Designing a nanobody against a flagellar FlbD family protein

Target, a bacterial flagellar FlbD family protein: MIELTKIDGEKILVNADEIETVESAFDTTITLKSGRKIIVKENKTLIAELVILYKRECNKGLFRDEQ

Starting nanobody, the binder: QVQLQESGGGLVQAGGSLRLSCAVSGSFISIFRVDWYRQAPGKQRELVASLTSRGTTYYADSVKGRFTITRDNAKNTVYLQMNSLKPEDTAVYYCHALVIDLDRYVRASEYWGQGTQVTVSS

Predicted complex (target, then binder):
């Protein structure tokens, strides 16, 4: 899960694997695979980085170093 | 959590140079963006410069060509090189960071430094 901020300041958790598109204009619109839309304060570049780092954290348990 | 510590402020004559530092410490995954703001007495806080993790920079028109923002990722420190300083650059300079951390979830959080005074005498 990644934590995002709705335009009213409310924190929400979004399943990164359910994100289909992210479009930024004045605010950012996330379209989920279900067709649901969420409006958030984080811009698309930041959301992309959050998803990348989330996936890296998810993979650490699969490929732990022997150290 | 995350602390921002500014340093490098002081008194300098017009035409001189200063380099401000913003050291980011604490528990985090990465720094997404660092900004420098400044606030002169009786004025609103204004954005001076920004640097993103991807290397994109922004400068206010009033400082463009005179100020340069850079980073040292090994030290988690961002610098503002201020050249050709003018009396109108006199202000408290604040470091602001958008930091990605993990507290059960991957998220972004904003942090501010305490500020460092820059005074440019004529």
């Amino acid at each position: 899960m990644i934590e995002l901020t709705k335009i009213d300041g409310e924190k929400i958790l979004v399943n990164a694997d359910e994100i289909e598109t992210v479009e930024s204009a004045f605010d950012t619109t996330i379209t989920l695979k279900s067709g649901r839309k969420i409006i958030v304060k984080e811009n698309k570049t930041l959301i992309a980085e959050l998803v990348i780092l989330y996936k890296r954290e998810c993979n650490k348990g699969l490929f732990r170093d022997e150290q | 959590q995350v602390q921002l510590q500014e340093s490098g402020g002081g008194l300098v004559q017009a035409g001189g140079s200063l380099r401000l530092s913003c050291a980011v410490s604490g528990s985090f995954i990465s720094i997404f963006r660092v900004d420098w703001y400044r606030q002169a007495p009786g004025k609103q806080r204004e954005l001076v410069a920004s640097l993103t993790s991807r290397g994109t920079t922004y400068y206010a028109d009033s400082v463009k060509g005179r100020f340069t923002i850079t980073r040292d990722n090994a030290k988690n420190t961002v610098y503002l090189q201020m050249n050709s300083l003018k009396p109108e650059d006199t202000a408290v300079y604040y470091c602001h960071a958008l930091v990605i951390d993990l507290d059960r979830y991957v998220r972004a959080s904003e942090y501010w430094g305490q500020g460092t005074q820059v005074t440019v005498s004529s």

The site combines a helical surface of the target, including Thr45, Leu46, Glu49, Leu50, Leu53, Tyr54 and Glu57, with its N-terminal strand region around Met1, Glu3 and Leu13. The starting binder reaches it through two of its three variable loops, CDR1 and CDR3. Residues are numbered sequentially along each chain, not by an antibody scheme.

All structures and binding outcomes here come from computer models of the complex, not from measurements. Each variant changes the binder and is compared with the current lead, the best design so far, initially the starting nanobody.

What does I29R, in CDR1, do to binding?

Prediction: Binding is about unchanged. Ile29 rests against target Leu53 and Glu57. Arginine could in principle pair with the glutamate, but the variant cannot be placed reliably enough to tell. The starting design remains the current lead.

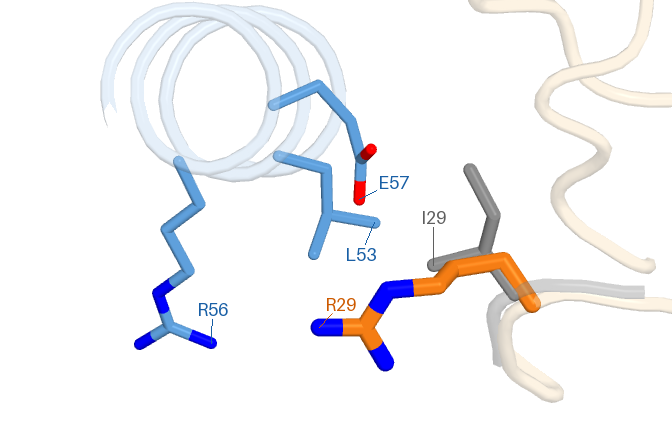
I29R near target Leu53, Arg56 and Glu57, with the old side chain gray, the new one orange and target residues blue. Dashes in these pictures mark polar contacts in a single prediction; the text counts only contacts that most of the models share.

How does F32I+I100Y+R107I fare?

Prediction: It underperforms in silico. In the current lead, Phe32 of CDR1 covers target Thr45, Leu46 and Glu49, while in CDR3 Ile100 meets target Leu46, Glu49, Leu50 and Leu53, and Arg107 lies against target Glu3. Shrinking one helix-facing side chain and enlarging another may spoil the fit, but the variant's placement is uncertain and no single change can be blamed.

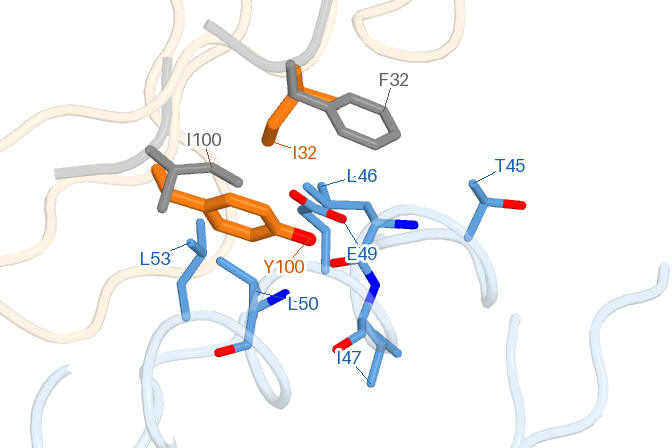
I100Y and F32I, overlaid on the earlier design's pose, with target Thr45, Leu46, Ile47, Glu49, Leu50 and Leu53.

What follows from L98Y+L102F in CDR3?

Prediction: The pair is predicted to weaken binding. Leu98 only grazes target Leu46, and Leu102 leans on target Glu57. Rigid aromatic rings may be harder to accommodate than leucines, although the model settles on no clear arrangement that would show this.

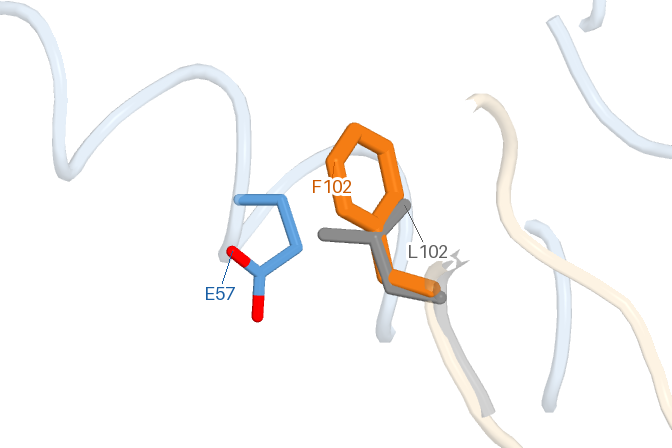
L102F beside target Glu57.

What is the effect of I29H+A108W?

Prediction: This variant is predicted to bind more tightly. Ala108 in CDR3 reaches only target Leu46, whereas Trp108 spreads across Glu42, Leu46 and Leu50 and hydrogen-bonds to Glu42. Tryptophan suits such a border, offering a broad ring to leucines and an NH group to a polar neighbor. His29 keeps the contact with target Leu53 but gives up Glu57.

Elsewhere, binder Arg54 in CDR2 gains a salt bridge to target Glu49, binder Tyr105 now touches and hydrogen-bonds to target Glu3, and binder Ile100 leaves target Leu46. Neither change is tested alone, so the credit belongs to the pair, and both carry forward as the current lead.

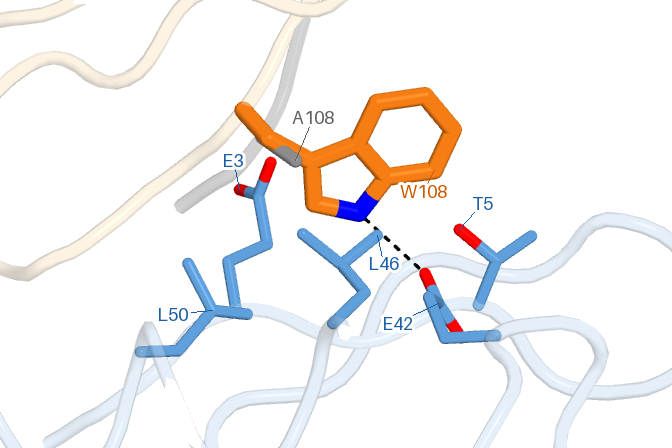
A108W among target Glu3, Thr5, Glu42, Leu46 and Leu50.

How does R107F, in CDR3, compare?

Prediction: It outperforms the current lead in silico. Both Arg107 and Phe107 lie against target Glu3, and binder Ile100 loses touch with target Leu53, so the contacts do not explain the gain. The arginine shows no salt bridge despite its charge, and a flat ring may cover the glutamate's carbon chain better. Phe107 joins the current lead.

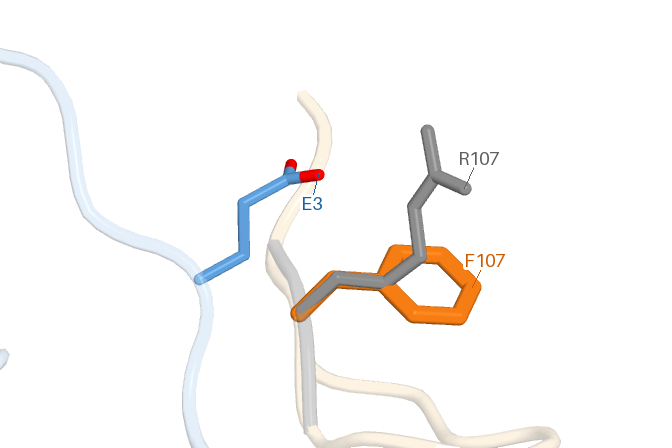
R107F beside target Glu3.

What happens with F28R+D101H+Y105W?

Prediction: The result is roughly a tie. In CDR1, Phe28 has no lasting contact, while Arg28 sits near target Arg64, a potentially repulsive pairing. In CDR3, His101 loses the faint contact Asp101 has with target Leu53. Trp105 keeps the tyrosine's contacts with target Met1 and Leu13 and a hydrogen bond to Glu3, though it no longer rests against Glu3. Contacts with the target's helical leucines reshuffle, with gains and losses that may cancel. The current lead stays.

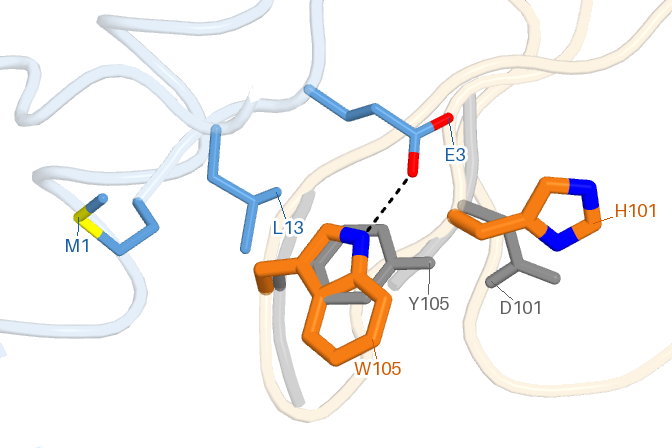
Y105W and D101H, with target Met1, Glu3 and Leu13.

What does F28R do alone?

Prediction: It gives a predicted loss. Neither side chain holds on to the target, while target Leu53 trades its contact with binder His29 for one with Ile100. An indirect effect on the shape of CDR1 is possible, but the contacts offer no clear cause.

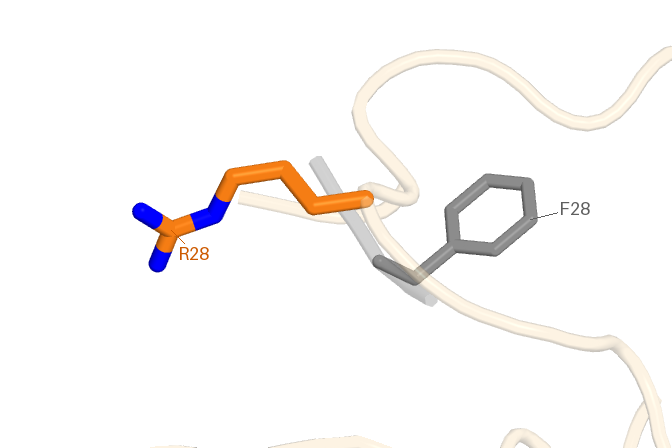
F28R, with no target residue close enough to draw.

And D101H alone?

Prediction: Binding stays about level. The marginal contact with target Leu53 disappears. Binder Leu98 gains target Leu46 and binder Ile100 gains target Leu53, while binder Trp108 loses target Leu50. The aspartate seems to contribute little directly, and the change is not kept.

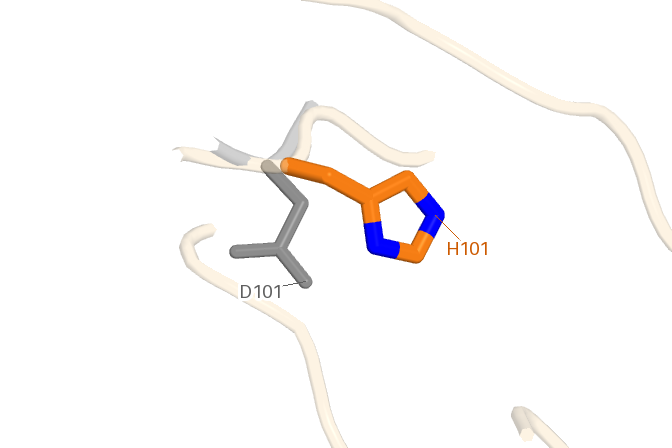
D101H, with no target residue near enough to be shown.

Where does F32Y+D101E+L102P leave the design?

Prediction: It is predicted to bind far more weakly, and its position on the target is unresolved. Tyr32 adds a hydroxyl to the ring that covers target Thr45, Leu46 and Glu49, and Glu101 lengthens a peripheral side chain. Pro102 replaces the leucine against target Glu57 and restricts the CDR3 backbone. Any of these could contribute.

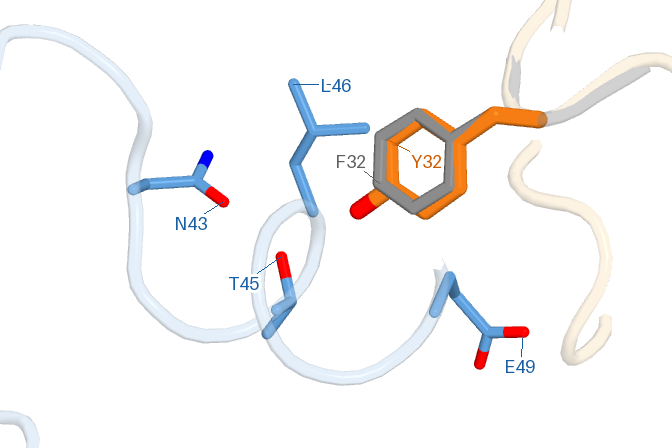
F32Y, overlaid on the earlier design's pose, with target Asn43, Thr45, Leu46 and Glu49.

What comes of F107A?

Prediction: This is a large predicted loss. Ala107 still touches target Glu3, and binder Ile100 even regains target Leu53, so contact partners alone do not account for it. Together with R107F, this single change suggests that the ring itself matters, perhaps by burying more surface or bracing CDR3.

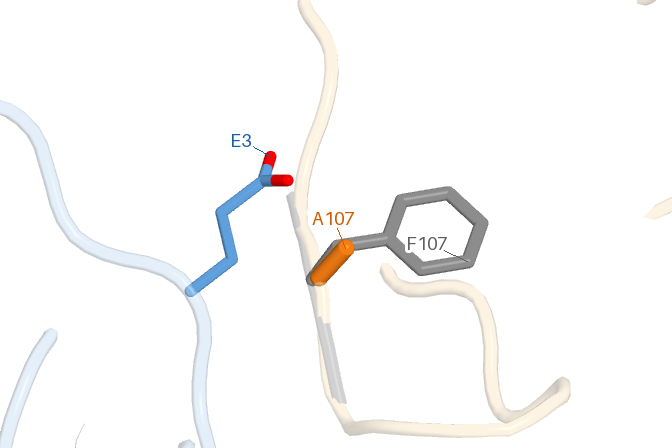
F107A beside target Glu3.

How does F32I+F107V perform?

Prediction: It underperforms badly in silico. The binder's rings over target Thr45, Leu46 and Glu49 and over target Glu3 both become smaller, branched side chains, and no dependable complex emerges. Being hydrophobic may not be enough, though the two changes cannot be separated.

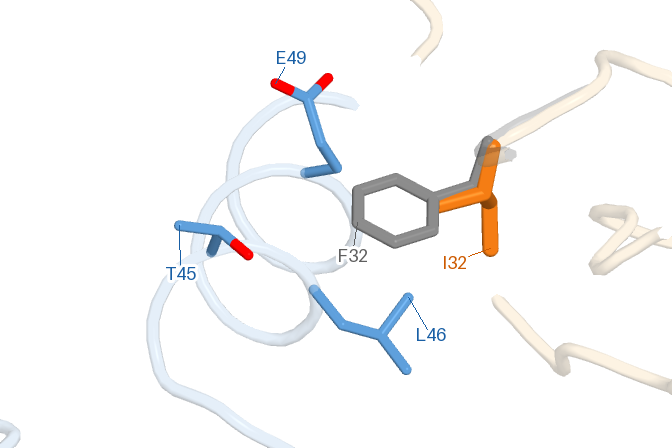
F32I, overlaid on the earlier design's pose, with target Thr45, Leu46 and Glu49.

What does R54I, in CDR2, do?

Prediction: It is predicted to weaken binding greatly. Binder Arg54 forms a salt bridge with target Glu49, which the short, uncharged isoleucine cannot make. The variant's docking is uncertain, but as a lone change it supports the inference that this charge pair helps anchor the binder.

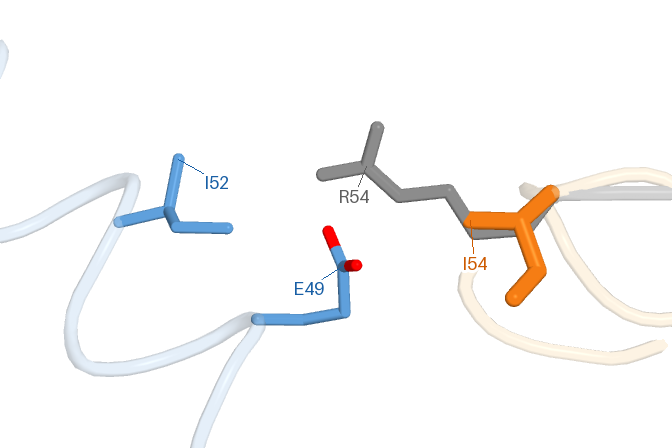
R54I, overlaid on the earlier design's pose, with target Glu49 and Ile52.

What about F28R+Y105W?

Prediction: A large loss is predicted. Phe28 has no regular partner, while Tyr105 engages target Met1, Glu3 and Leu13; where their replacements sit is unclear. The same pair with D101H roughly ties, although D101H alone is neutral. These predicted effects do not simply add, and the contacts cannot say why.

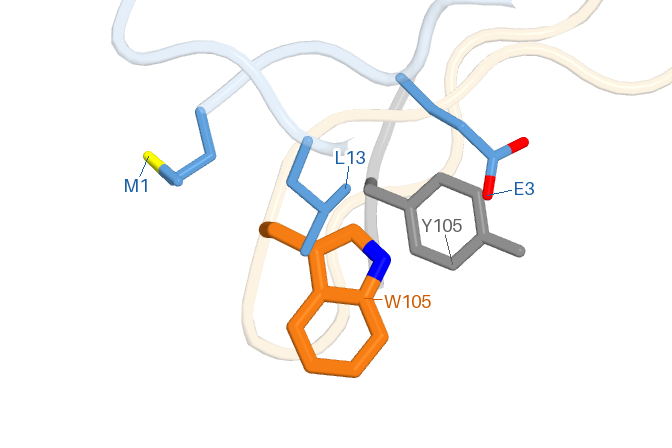
Y105W with target Met1, Glu3 and Leu13.

How does H29D+F32L+S53N compare?

Prediction: It falls far below the current lead in silico, without a trustworthy placement. Asp29 puts a negative charge where histidine meets target Leu53, on an already acidic helix. Leu32 removes the ring over target Thr45, Leu46 and Glu49, and Asn53 replaces a CDR2 serine with no regular partner. The CDR1 changes are plausible causes, but neither is isolated.

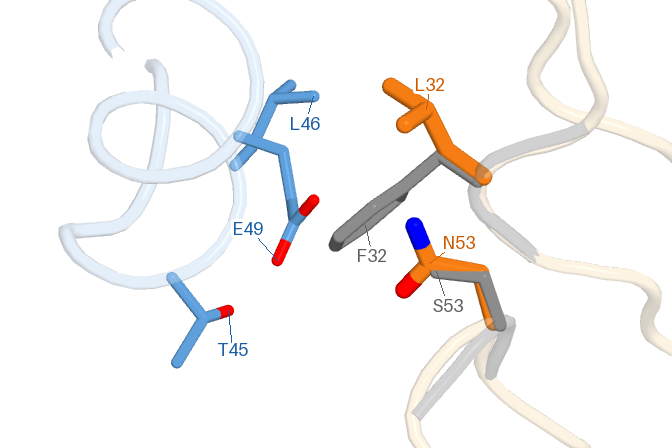
F32L and S53N, overlaid on the earlier design's pose, with target Thr45, Leu46 and Glu49.

What is the effect of R33K+S53N+Y105W?

Prediction: The combination is predicted to strengthen binding. Binder Asn53, longer than serine, donates a new hydrogen bond to target Glu49, the partner of binder Arg54. Trp105 retains target Met1 and Leu13 and the hydrogen bond to Glu3, while no longer lying against Glu3. Lys33 in CDR1, like the arginine before it, stays clear of the target.

The new bond is an attractive explanation, but S53N and Y105W each also appear in a variant with a large predicted loss, so only the combination earns credit. All three changes enter the current lead.

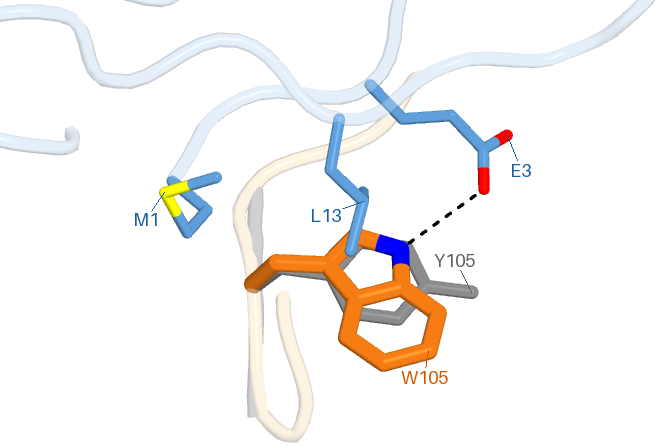
Y105W with target Met1, Glu3 and Leu13.

What happens with V106A+F107Y in CDR3?

Prediction: Binding is predicted to be much weaker. Val106 makes backbone hydrogen bonds with target Met1 and Glu3, and its side chain nestles among target Ile2, Leu50, Leu53 and Tyr54. Ala106 keeps the backbone bonds, but of those neighbors it reaches only Leu50. Tyr107 still lies against target Glu3. Binder Ile100 and Leu102 pick up target Leu53, while Ile100 loses target Leu46. An underfilled hydrophobic pocket is a likely cause, although the added hydroxyl may also matter.

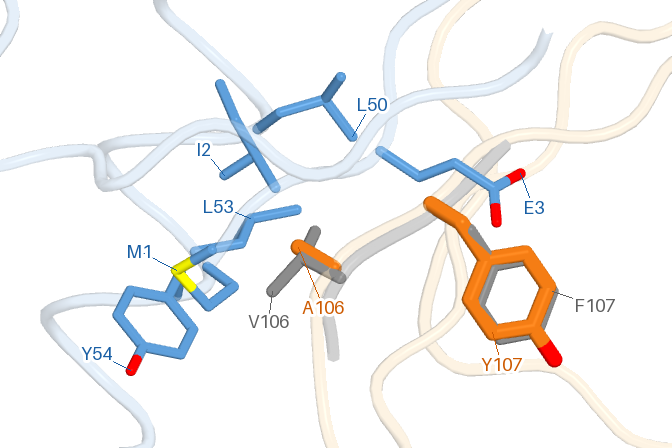
V106A and F107Y with target Met1, Ile2, Glu3, Leu50, Leu53 and Tyr54.

How does I100L+L102F fare?

Prediction: It shows a large predicted loss. Ile100 fits against target Leu46, Glu49 and Leu50, and Leu102 against target Glu57. Leucine branches differently from isoleucine, and phenylalanine is bulkier than leucine, so either could disturb the fit. The complex is too uncertain to tell, and both variants containing L102F carry another change.

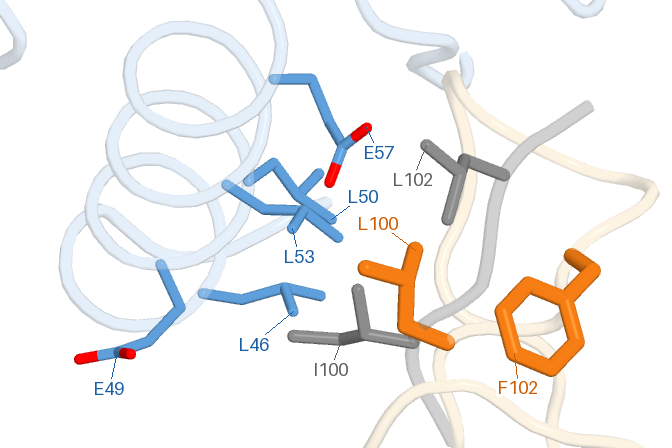
I100L and L102F, overlaid on the earlier design's pose, with target Leu46, Glu49, Leu50, Leu53 and Glu57.

The best design overall carries I29H+R33K+S53N+Y105W+R107F+A108W. It far outperforms the starting nanobody in silico, although its modeled interface is only moderately confident.

Final nanobody: QVQLQESGGGLVQAGGSLRLSCAVSGSFHSIFKVDWYRQAPGKQRELVASLTNRGTTYYADSVKGRFTITRDNAKNTVYLQMNSLKPEDTAVYYCHALVIDLDRWVFWSEYWGQGTQVTVSS

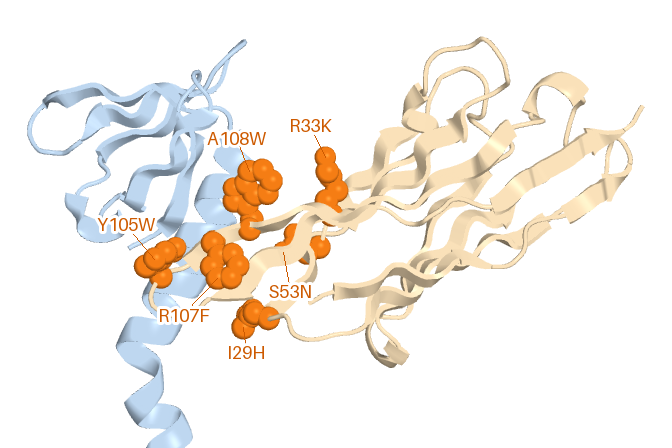
The whole final complex, with the target pale blue, the binder pale orange and side chains that differ from the start as orange spheres.

For this target, the predictions favor a binder that covers the helical leucines with well-fitted nonpolar side chains and meets the nearby glutamates with polar partners. On the helix, that means binder Phe32 and Ile100 around target Leu46, with Trp108 spanning the leucines and hydrogen-bonding to target Glu42. Target Glu49 is best served by a positive charge at binder position 54, joined in the best design by a hydrogen-bond donor at 53. Binder His29 and Leu102 cover target Leu53 and Glu57, respectively.

Along the target's strand, the predictions favor an aromatic hydrogen-bond donor at binder position 105, a valine at 106 that pairs through its backbone while filling the hydrophobic pocket, and phenylalanine at 107 over target Glu3.

The clearest changes to avoid, each a predicted loss on its own, are alanine at binder position 107, isoleucine in place of Arg54 and arginine at 28. Shrinking Val106 or replacing Phe32, Ile100 or Leu102 also looks unfavorable, though that evidence comes only from combined changes.